The target is a bacterial pyridoxamine 5'-phosphate oxidase N-terminal domain-containing protein.

Target sequence: MRQCRGSGARPRTRRPDVGTIPKTLHEHINTAFPANVCLVATVLPSGFAQVTPRGSTMVYDDDHLALWERGKGSTNANLKDKTKVTVFLRKPQLREAGVLPKGGIARFYGTAEIHRSGAAYEEVWRRLVQPEKDRDPDKKGFAVLIKVERSEDLDGQPLALA

Starting minibinder: MRKFKSAEEMSDAFIEEAKNLSPEELAKLADEYSKQLAEFGPDKADLYAEAILAAVDNMSPEDTVEFADLMES

In silico complex, binder last:
């Protein structure tokens, strides 16, 4: 006998536009590198923007991106708990498919959370693409989770979840 | 390096200048342009990001890995 499904009322659905990473983009983000590379932008203490490529960028869960920071350069010093970040993804194929508008670019606005040990730290390392593992063979870096607050296309329109 | 009057002008120039550069040459150009980006403020970072992404789109995977490593250091 099949177990009865959904005996209670599940909430109908979450708003597809609110505070999440579109599921249709998860694999595109996770496979962006090395065919392309996601960029991470921060605002330095000086007030100036810094934009750097981060090949380690991945989807951690429905609401978080993550990256592995190897501890070099000024971006490392700037990335700490509560740092605001913007992540950029480009997939020309998504433009061609009509999923993203001009440029095939998505932007993800979020806030950093630093993990130097523990479950998130180990999971980000485990998922790290091989070129990035090869650049930190002694596992001396740390995980940065990015809680995504909104996701937009190049025109600033909220991304569709489906 | 020349001075640009807008982030849009700088982005267009970067894309044109970036054509056929090695990872080392692209990293140097990106570094030079990022210094001027600071004068436009953080709300224009997306134009520079778009320019970098367009330039990387024409690189081999091996060159992209090298470029990313150079920029991260």
């Amino acid at each position: 006998m099949r177990q009865c499904r959904g005996s209670g009322a599940r909430p109908r659905t979450r708003r597809p536009d609110v505070g999440t990473i579109p599921k249709t983009l998860h694999e595109h983000i996770n496979t962006a590198f090395p065919a392309n590379v996601c960029l991470v932008a921060t605002v330095l203490p000086s007030g100036f923007a810094q934009v750097t490529p981060r090949g380690s960028t991945m989807v951690y869960d429905d609401d978080h991106l993550a990256l592995w920071e190897r501890g070099k350069g000024s971006t490392n010093a700037n990335l700490k708990d509560k740092t605001k970040v913007t992540v950029f993804l480009r997939k020309p194929q998504l433009r061609e498919a009509g999923v993203l508008p001009k440029g095939g670019i998505a932007r993800f606005y979020g806030t950093a959370e630093i993990h130097r040990s523990g479950a998130a730290y180990e999971e980000v390392w485990r998922r790290l693409v091989q070129p990035e593992k090869d650049r930190d063979p002694d596992k001396k870096g740390f995980a940065v989770l990015i809680k995504v607050e909104r996701s937009e296309d190049l025109d600033g329109q909220p991304l569709a979840l489906a | 390096m020349r001075k640009f009057k807008s982030a849009e002008e700088m982005s267009d120039a970067f894309i044109e200048e970036a054509k056929n550069l090695s990872p080392e040459e692209l990293a140097k150009l990106a570094d030079e342009y990022s210094k001027q980006l600071a004068e436009f403020g953080p709300d224009k970072a997306d134009l520079y990001a778009e320019a970098i992404l367009a330039a990387v789109d024409n690189m081999s995977p091996e060159d992209t890995v090298e470029f990313a490593d150079l920029m991260e250091s």

Every structure and effect described here comes from computer prediction rather than measurement.

## Round 1: position 65

The first edit is V to I at position 65, in the binder's fourth helix, where valine rests against the target's F33 and P131. The edited design outperforms the start in silico and becomes the parent sequence. Isoleucine also reaches target P34, so its extra carbon probably fills out this nonpolar patch. Elsewhere, binder L53 and D57 gain hydrogen bonds to target N36.

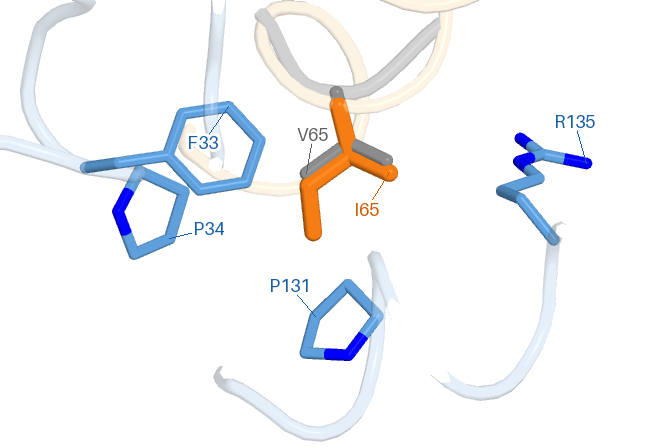
V (gray) to I (orange) at position 65, with target F33, P34 and P131 in blue. Only one of the repeated predictions is pictured each time, with dashes for its possible hydrogen bonds; the description keeps to bonds found in a majority of the models.

## Round 2: position 53

Next comes L to F at position 53, in the third helix. Leucine touches target L39, R90 and I105, and its backbone hydrogen-bonds to N36. Predicted affinity is much higher, and the edit is kept. The ring retains those side-chain contacts and adds target F88 and L89. Fuller coverage of these largely hydrophobic strands seems to outweigh losing the hydrogen bond and binder E50's contact with target I105.

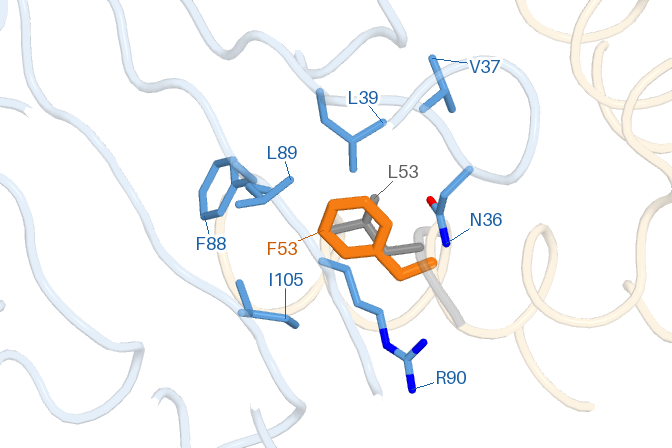
L to F at position 53, among target L39, F88, L89, R90 and I105.

## Round 3: position 46

In the same helix, D to F at position 46 replaces an aspartate that touches target F88 and forms a salt bridge with R107. The design comes out far behind in the prediction, so aspartate stays. Phenylalanine still meets F88 but gives up the bridge and finds no new partner. A bulky, rigid ring may fit this spot poorly.

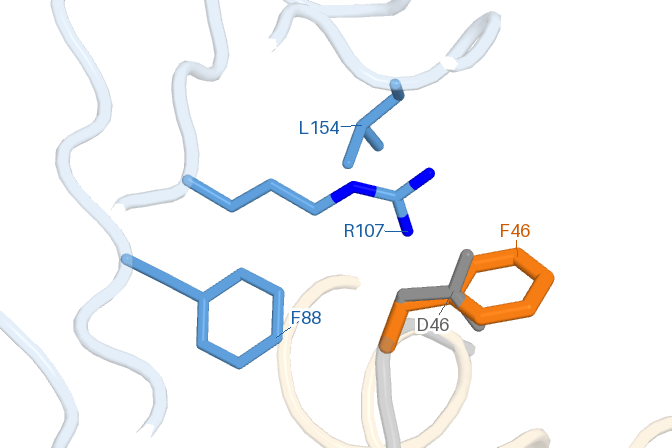
D to F at position 46, beside target F88, R107 and L154.

## Round 4: position 53

F to E at position 53 puts an acid where the ring lies against target L39, F88, L89, R90 and I105. It underperforms the parent sequence badly in silico and is dropped. The prediction settles on no reliable binding arrangement, leaving no contacts to interpret. Burying a charge among mostly nonpolar side chains is a plausible cause.

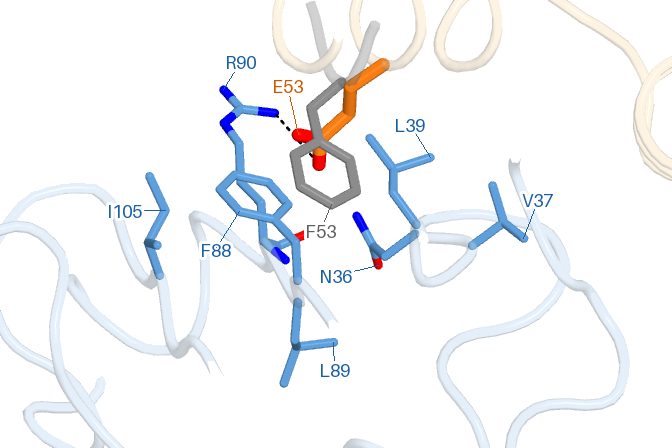
F to E at position 53, with target L39, F88, R90 and I105.

## Round 5: position 72

Near the binder's end, the edit is E to M at position 72. Glutamate touches target R54 and pairs with R70, though it also sits near the negative E132. Predicted affinity is far lower, and glutamate remains. Methionine lies against target T52 and T75 instead, suggesting that attraction to the arginines is worth more than relief from the nearby like charge.

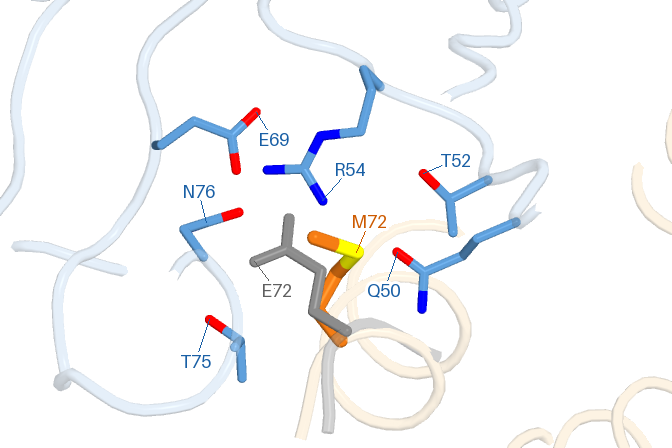
E to M at position 72, with the old binder laid onto the new pose near target T52, R54 and T75.

## Round 6: position 34

S to N at position 34 alters a second-helix serine that has no consistent contact with the target. This design comes out ahead in the prediction and is the new parent sequence. Asparagine meets target Q50 and hydrogen-bonds to the backbone of V51, so its amide apparently spans a gap that serine cannot. Binder L37 and I52 also pick up target A49 and V51, respectively.

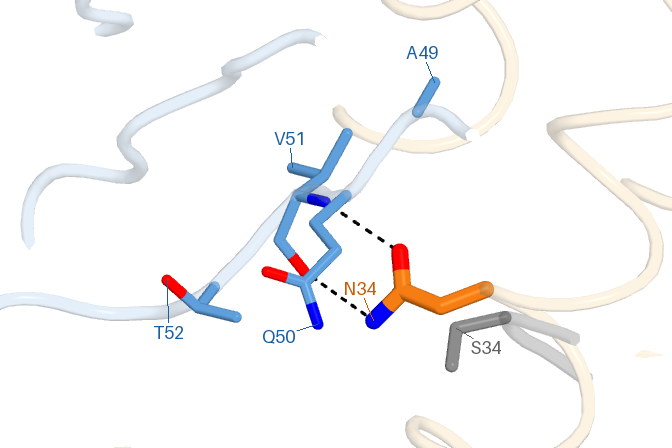
S to N at position 34, alongside target A49, Q50 and V51.

## Round 7: position 68

With A to R at position 68, a long, charged side chain replaces a fourth-helix alanine tucked against target F33 and P53. The result is far behind in the prediction and is discarded. Arginine forms a salt bridge with target E132 but sits close to the positive R135. Binder D69 loses its bridge to target R70, while binder E72 gains one to R135. The likely cost is disruption of an existing charge network.

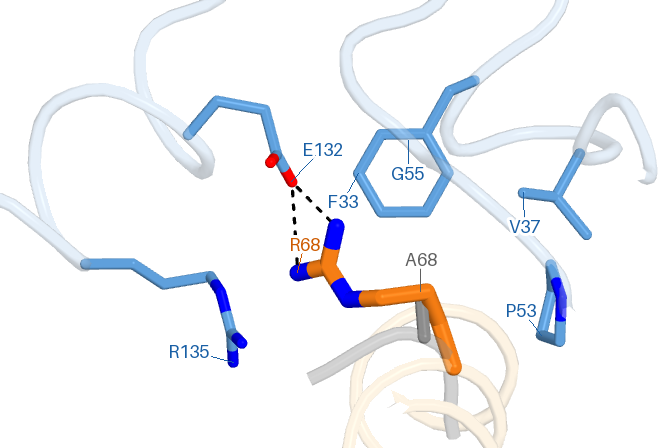
A to R at position 68, near target F33, P53, E132 and R135.

## Round 8: position 46

D to I at position 46 again removes the aspartate that contacts target F88 and R107. Predicted affinity is essentially unchanged, and the parent sequence stands. Isoleucine touches target F88 and L154, perhaps making up for the lost salt bridge. The charge is therefore dispensable in the model, which points to shape as phenylalanine's problem in round 3.

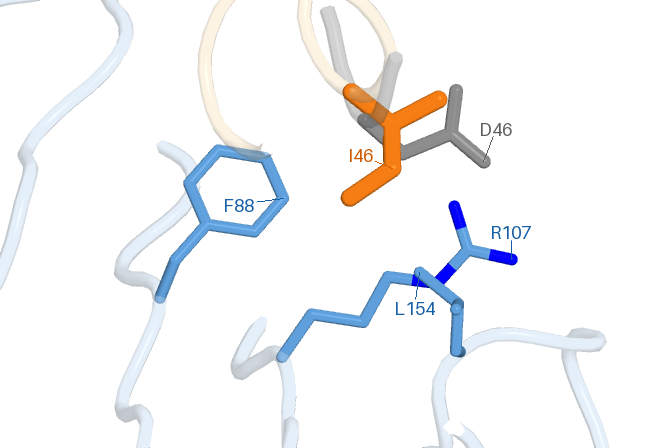
D to I at position 46, with target F88, R107 and L154.

## Round 9: position 61

At the start of the fourth helix, P to M at position 61 replaces a proline resting on target P34. The variant underperforms in silico and is set aside. Methionine keeps P34 and adds target A35, while binder E72 loses some contact with target R70. The contacts offer no clear explanation, though proline's rigidity may help position the helix.

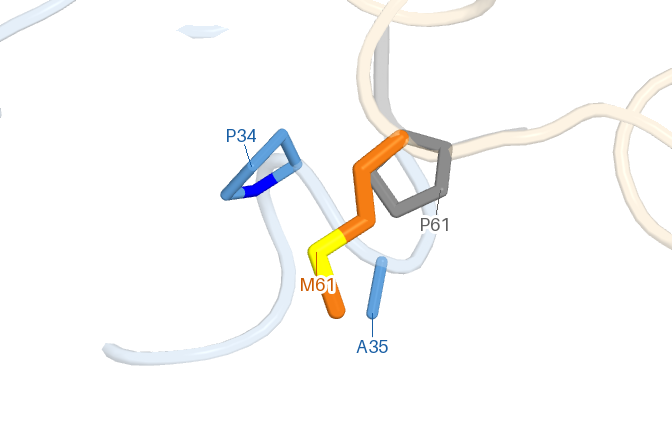
P to M at position 61, next to target P34 and A35.

## Round 10: position 53

F to W at position 53 enlarges the ring that sits among target L39, F88, L89, R90 and I105. Predicted affinity is lower, so phenylalanine stays. Tryptophan keeps all those neighbors and adds hydrogen bonds to target N36 and the V37 backbone. The contacts alone don't explain the decline, but the larger ring may be a strained fit.

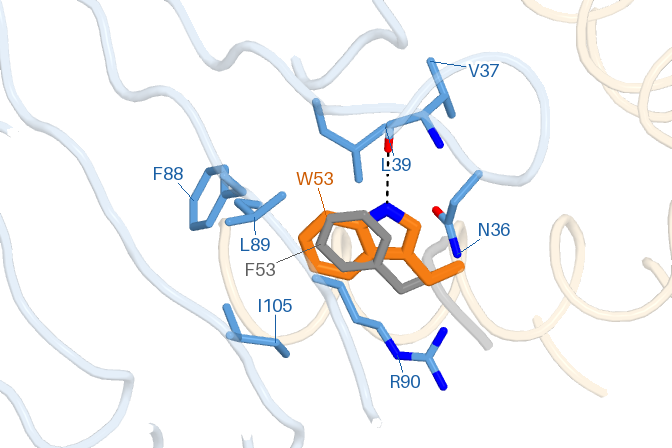
F to W at position 53, among target N36, V37, L39, F88 and R90.

## Round 11: position 68

A to V at position 68 adds a little bulk where alanine meets target F33 and P53. The prediction puts it level with the parent sequence, and it is not adopted. Valine additionally reaches target V37, which binder T64 stops touching. Along with other shifts nearby, this looks like an even trade.

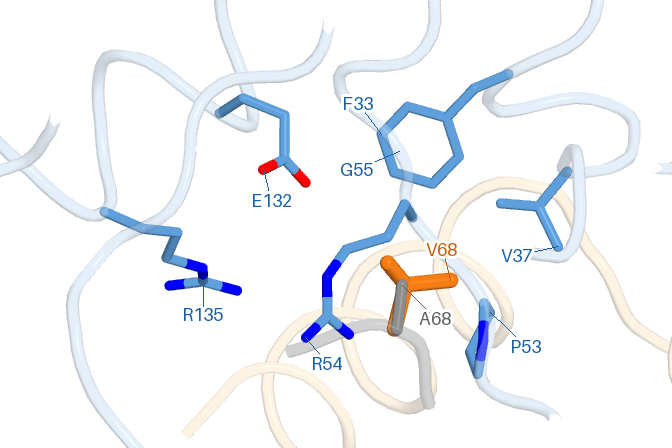
A to V at position 68, near target F33, V37 and P53.

## Round 12: position 64

One helical turn away, T to M at position 64 replaces a threonine touching target F33 and V37. Predicted affinity holds steady, and threonine is retained. Methionine adds target P34 and N36, but binder V56 loses target N36 and V37, and binder A68 loses target P53. The longer side chain seems to gain ground at its neighbors' expense.

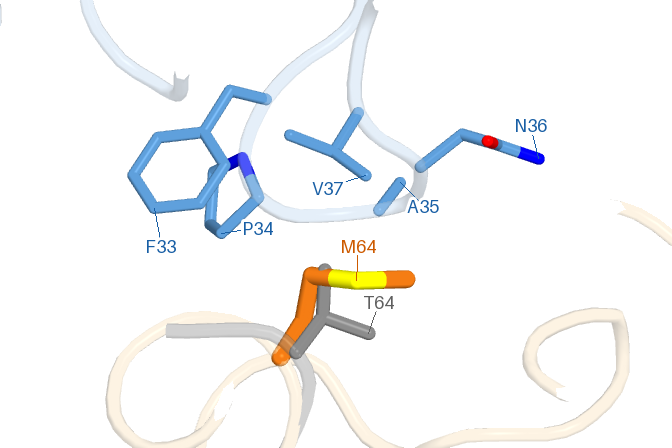
T to M at position 64, with target F33, P34, N36 and V37.

## Round 13: position 65

I to V at position 65 reverses the first edit, shortening the side chain on target F33, P34 and P131. The two designs perform about equally in silico, and isoleucine stays. Valine now reaches the same residues, so isoleucine's earlier advantage may depend on the surrounding sequence, which has since changed.

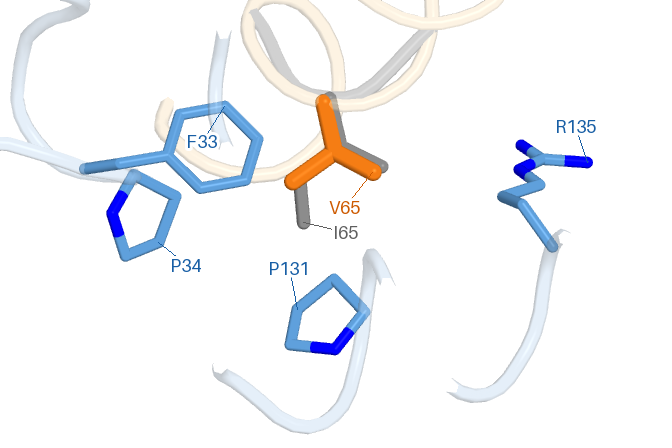
I to V at position 65, against target F33, P34 and P131.

## Round 14: position 48

Y to F at position 48 takes the hydroxyl off a third-helix ring that leans on target V51. Predicted affinity is higher, and the edit joins the parent sequence. Phenylalanine touches the same residue, so the contacts don't reveal why. One possibility is that tyrosine's hydroxyl was partly buried without a good hydrogen-bond partner.

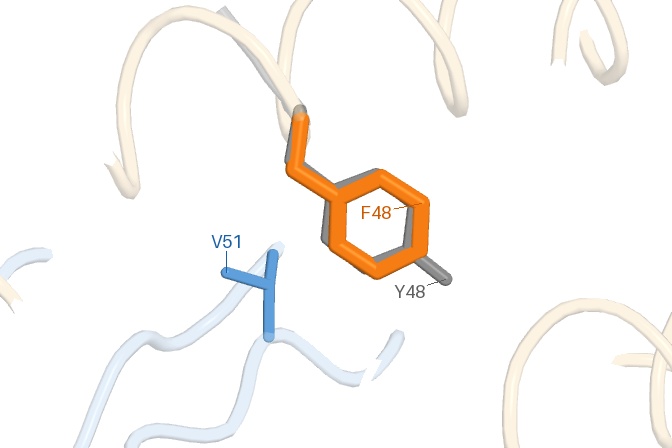
Y to F at binder position 48, beside target V51.

## Round 15: position 50

Farther along that helix, E to L at position 50 replaces a glutamate touching target L154. The design comes out neither ahead nor behind in the prediction and is not kept. Leucine adds target I105 while binder F53 loses target L89, changes that may cancel.

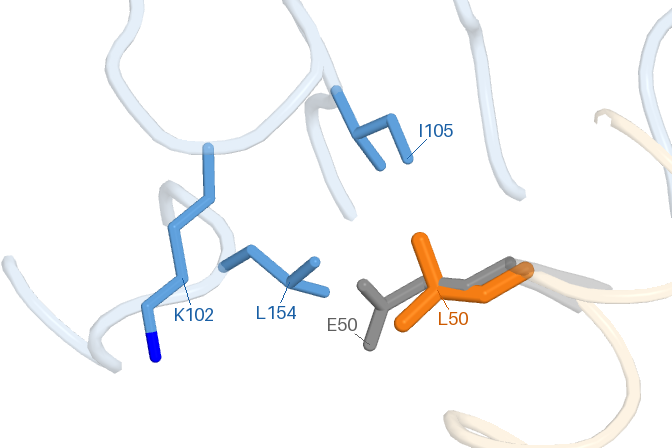
E to L at position 50, near target K102, I105 and L154.

## Round 16: position 54

A to T at position 54 changes a third-helix alanine with no lasting target contact. Predicted affinity is about the same, and alanine remains. Threonine doesn't engage the target either, which probably explains the indifference, although binder L37 picks up target Q50.

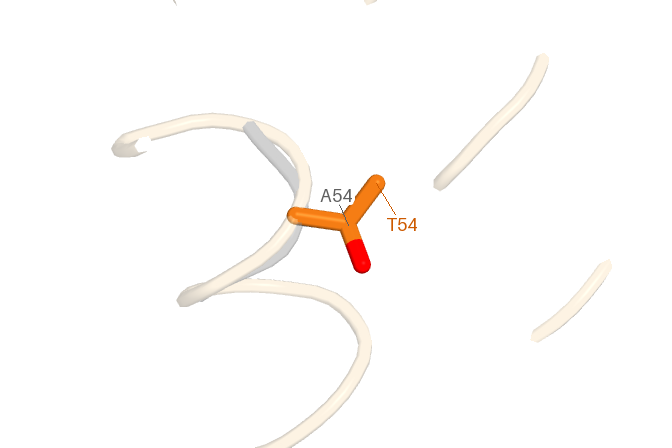
A to T at position 54, with no target residue close enough to show.

## Round 17: position 68

A to V at position 68 returns, now in a binder carrying F48, with alanine still against target F33 and P53. It ties with the parent sequence in silico and is left out. Valine again reaches target V37, and binder E72 trades some contact with target R70 for a hydrogen bond to the G55 backbone. The site appears to tolerate modest bulk without rewarding it.

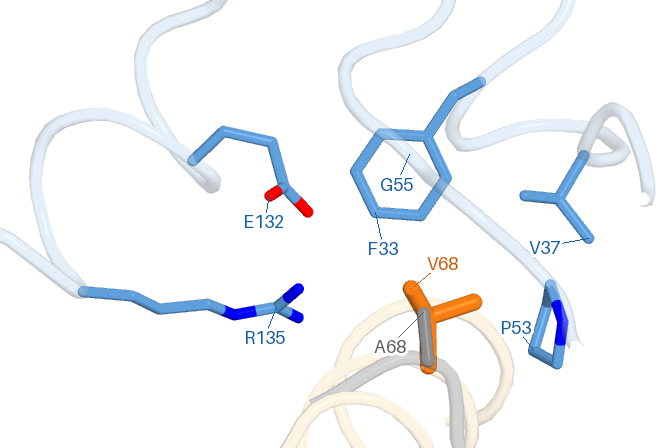
A to V at position 68, with target F33, V37, P53 and G55.

## Round 18: position 53

F to Q at position 53 offers a neutral amide in place of the ring contacting target L39, F88, L89, R90 and I105. Predicted affinity is much lower, and the edit is dropped. Glutamine hydrogen-bonds to the backbone of target V37 but loses F88, L89 and I105. Since it carries no charge, the missing hydrophobic surface is the likely cause.

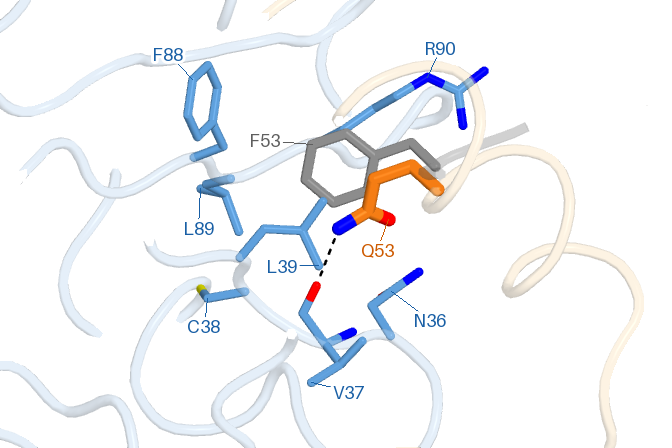
F to Q at position 53, among target V37, L39, F88 and R90.

## Round 19: position 34

N to T at position 34 replaces the asparagine that touches target Q50 and bonds to the V51 backbone. The design underperforms by a wide margin in silico, so asparagine stays. Threonine only grazes Q50 and lacks the hydrogen bond, while binder L37, P42 and F48 lose target A49, V43 and V51, respectively. Like serine, it seems too short to secure this part of the interface.

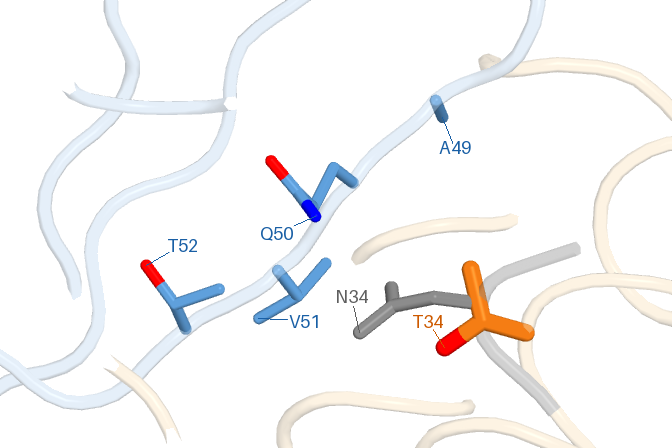
N to T at position 34, alongside target A49, Q50 and V51.

## The resulting design

The best design is the parent sequence from round 14, with N34, F48, F53 and I65 carried forward. Its predicted affinity is far higher than the starting binder's, and its interface is modelled with confidence.

Final sequence: MRKFKSAEEMSDAFIEEAKNLSPEELAKLADEYNKQLAEFGPDKADLFAEAIFAAVDNMSPEDTIEFADLMES

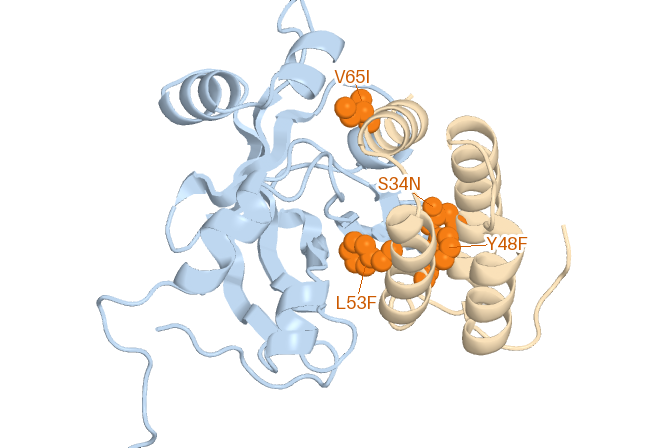
The final complex, with the target pale blue, the binder pale orange and side chains that differ from the start as orange spheres.

## What this target wants

Above all, the predictions favor phenylalanine at binder position 53, covering the target's hydrophobic strands around L39, F88 and I105. They also favor asparagine at 34 to reach the backbone of target V51, and phenylalanine over tyrosine at 48 to lie against that same valine. In the binder's fourth helix, they prefer proline at 61, isoleucine or valine at 65, a small nonpolar residue at 68, and glutamate at 72 facing target R54 and R70. Position 46 accepts aspartate or isoleucine, while 50, 54 and 64 tolerate the substitutions tried.

The predictions argue against polar or oversized side chains at 53, threonine at 34, phenylalanine at 46, arginine at 68, and methionine at 61 or 72. Added contacts alone are a poor guide to predicted affinity here, especially when they displace those that neighboring residues already make.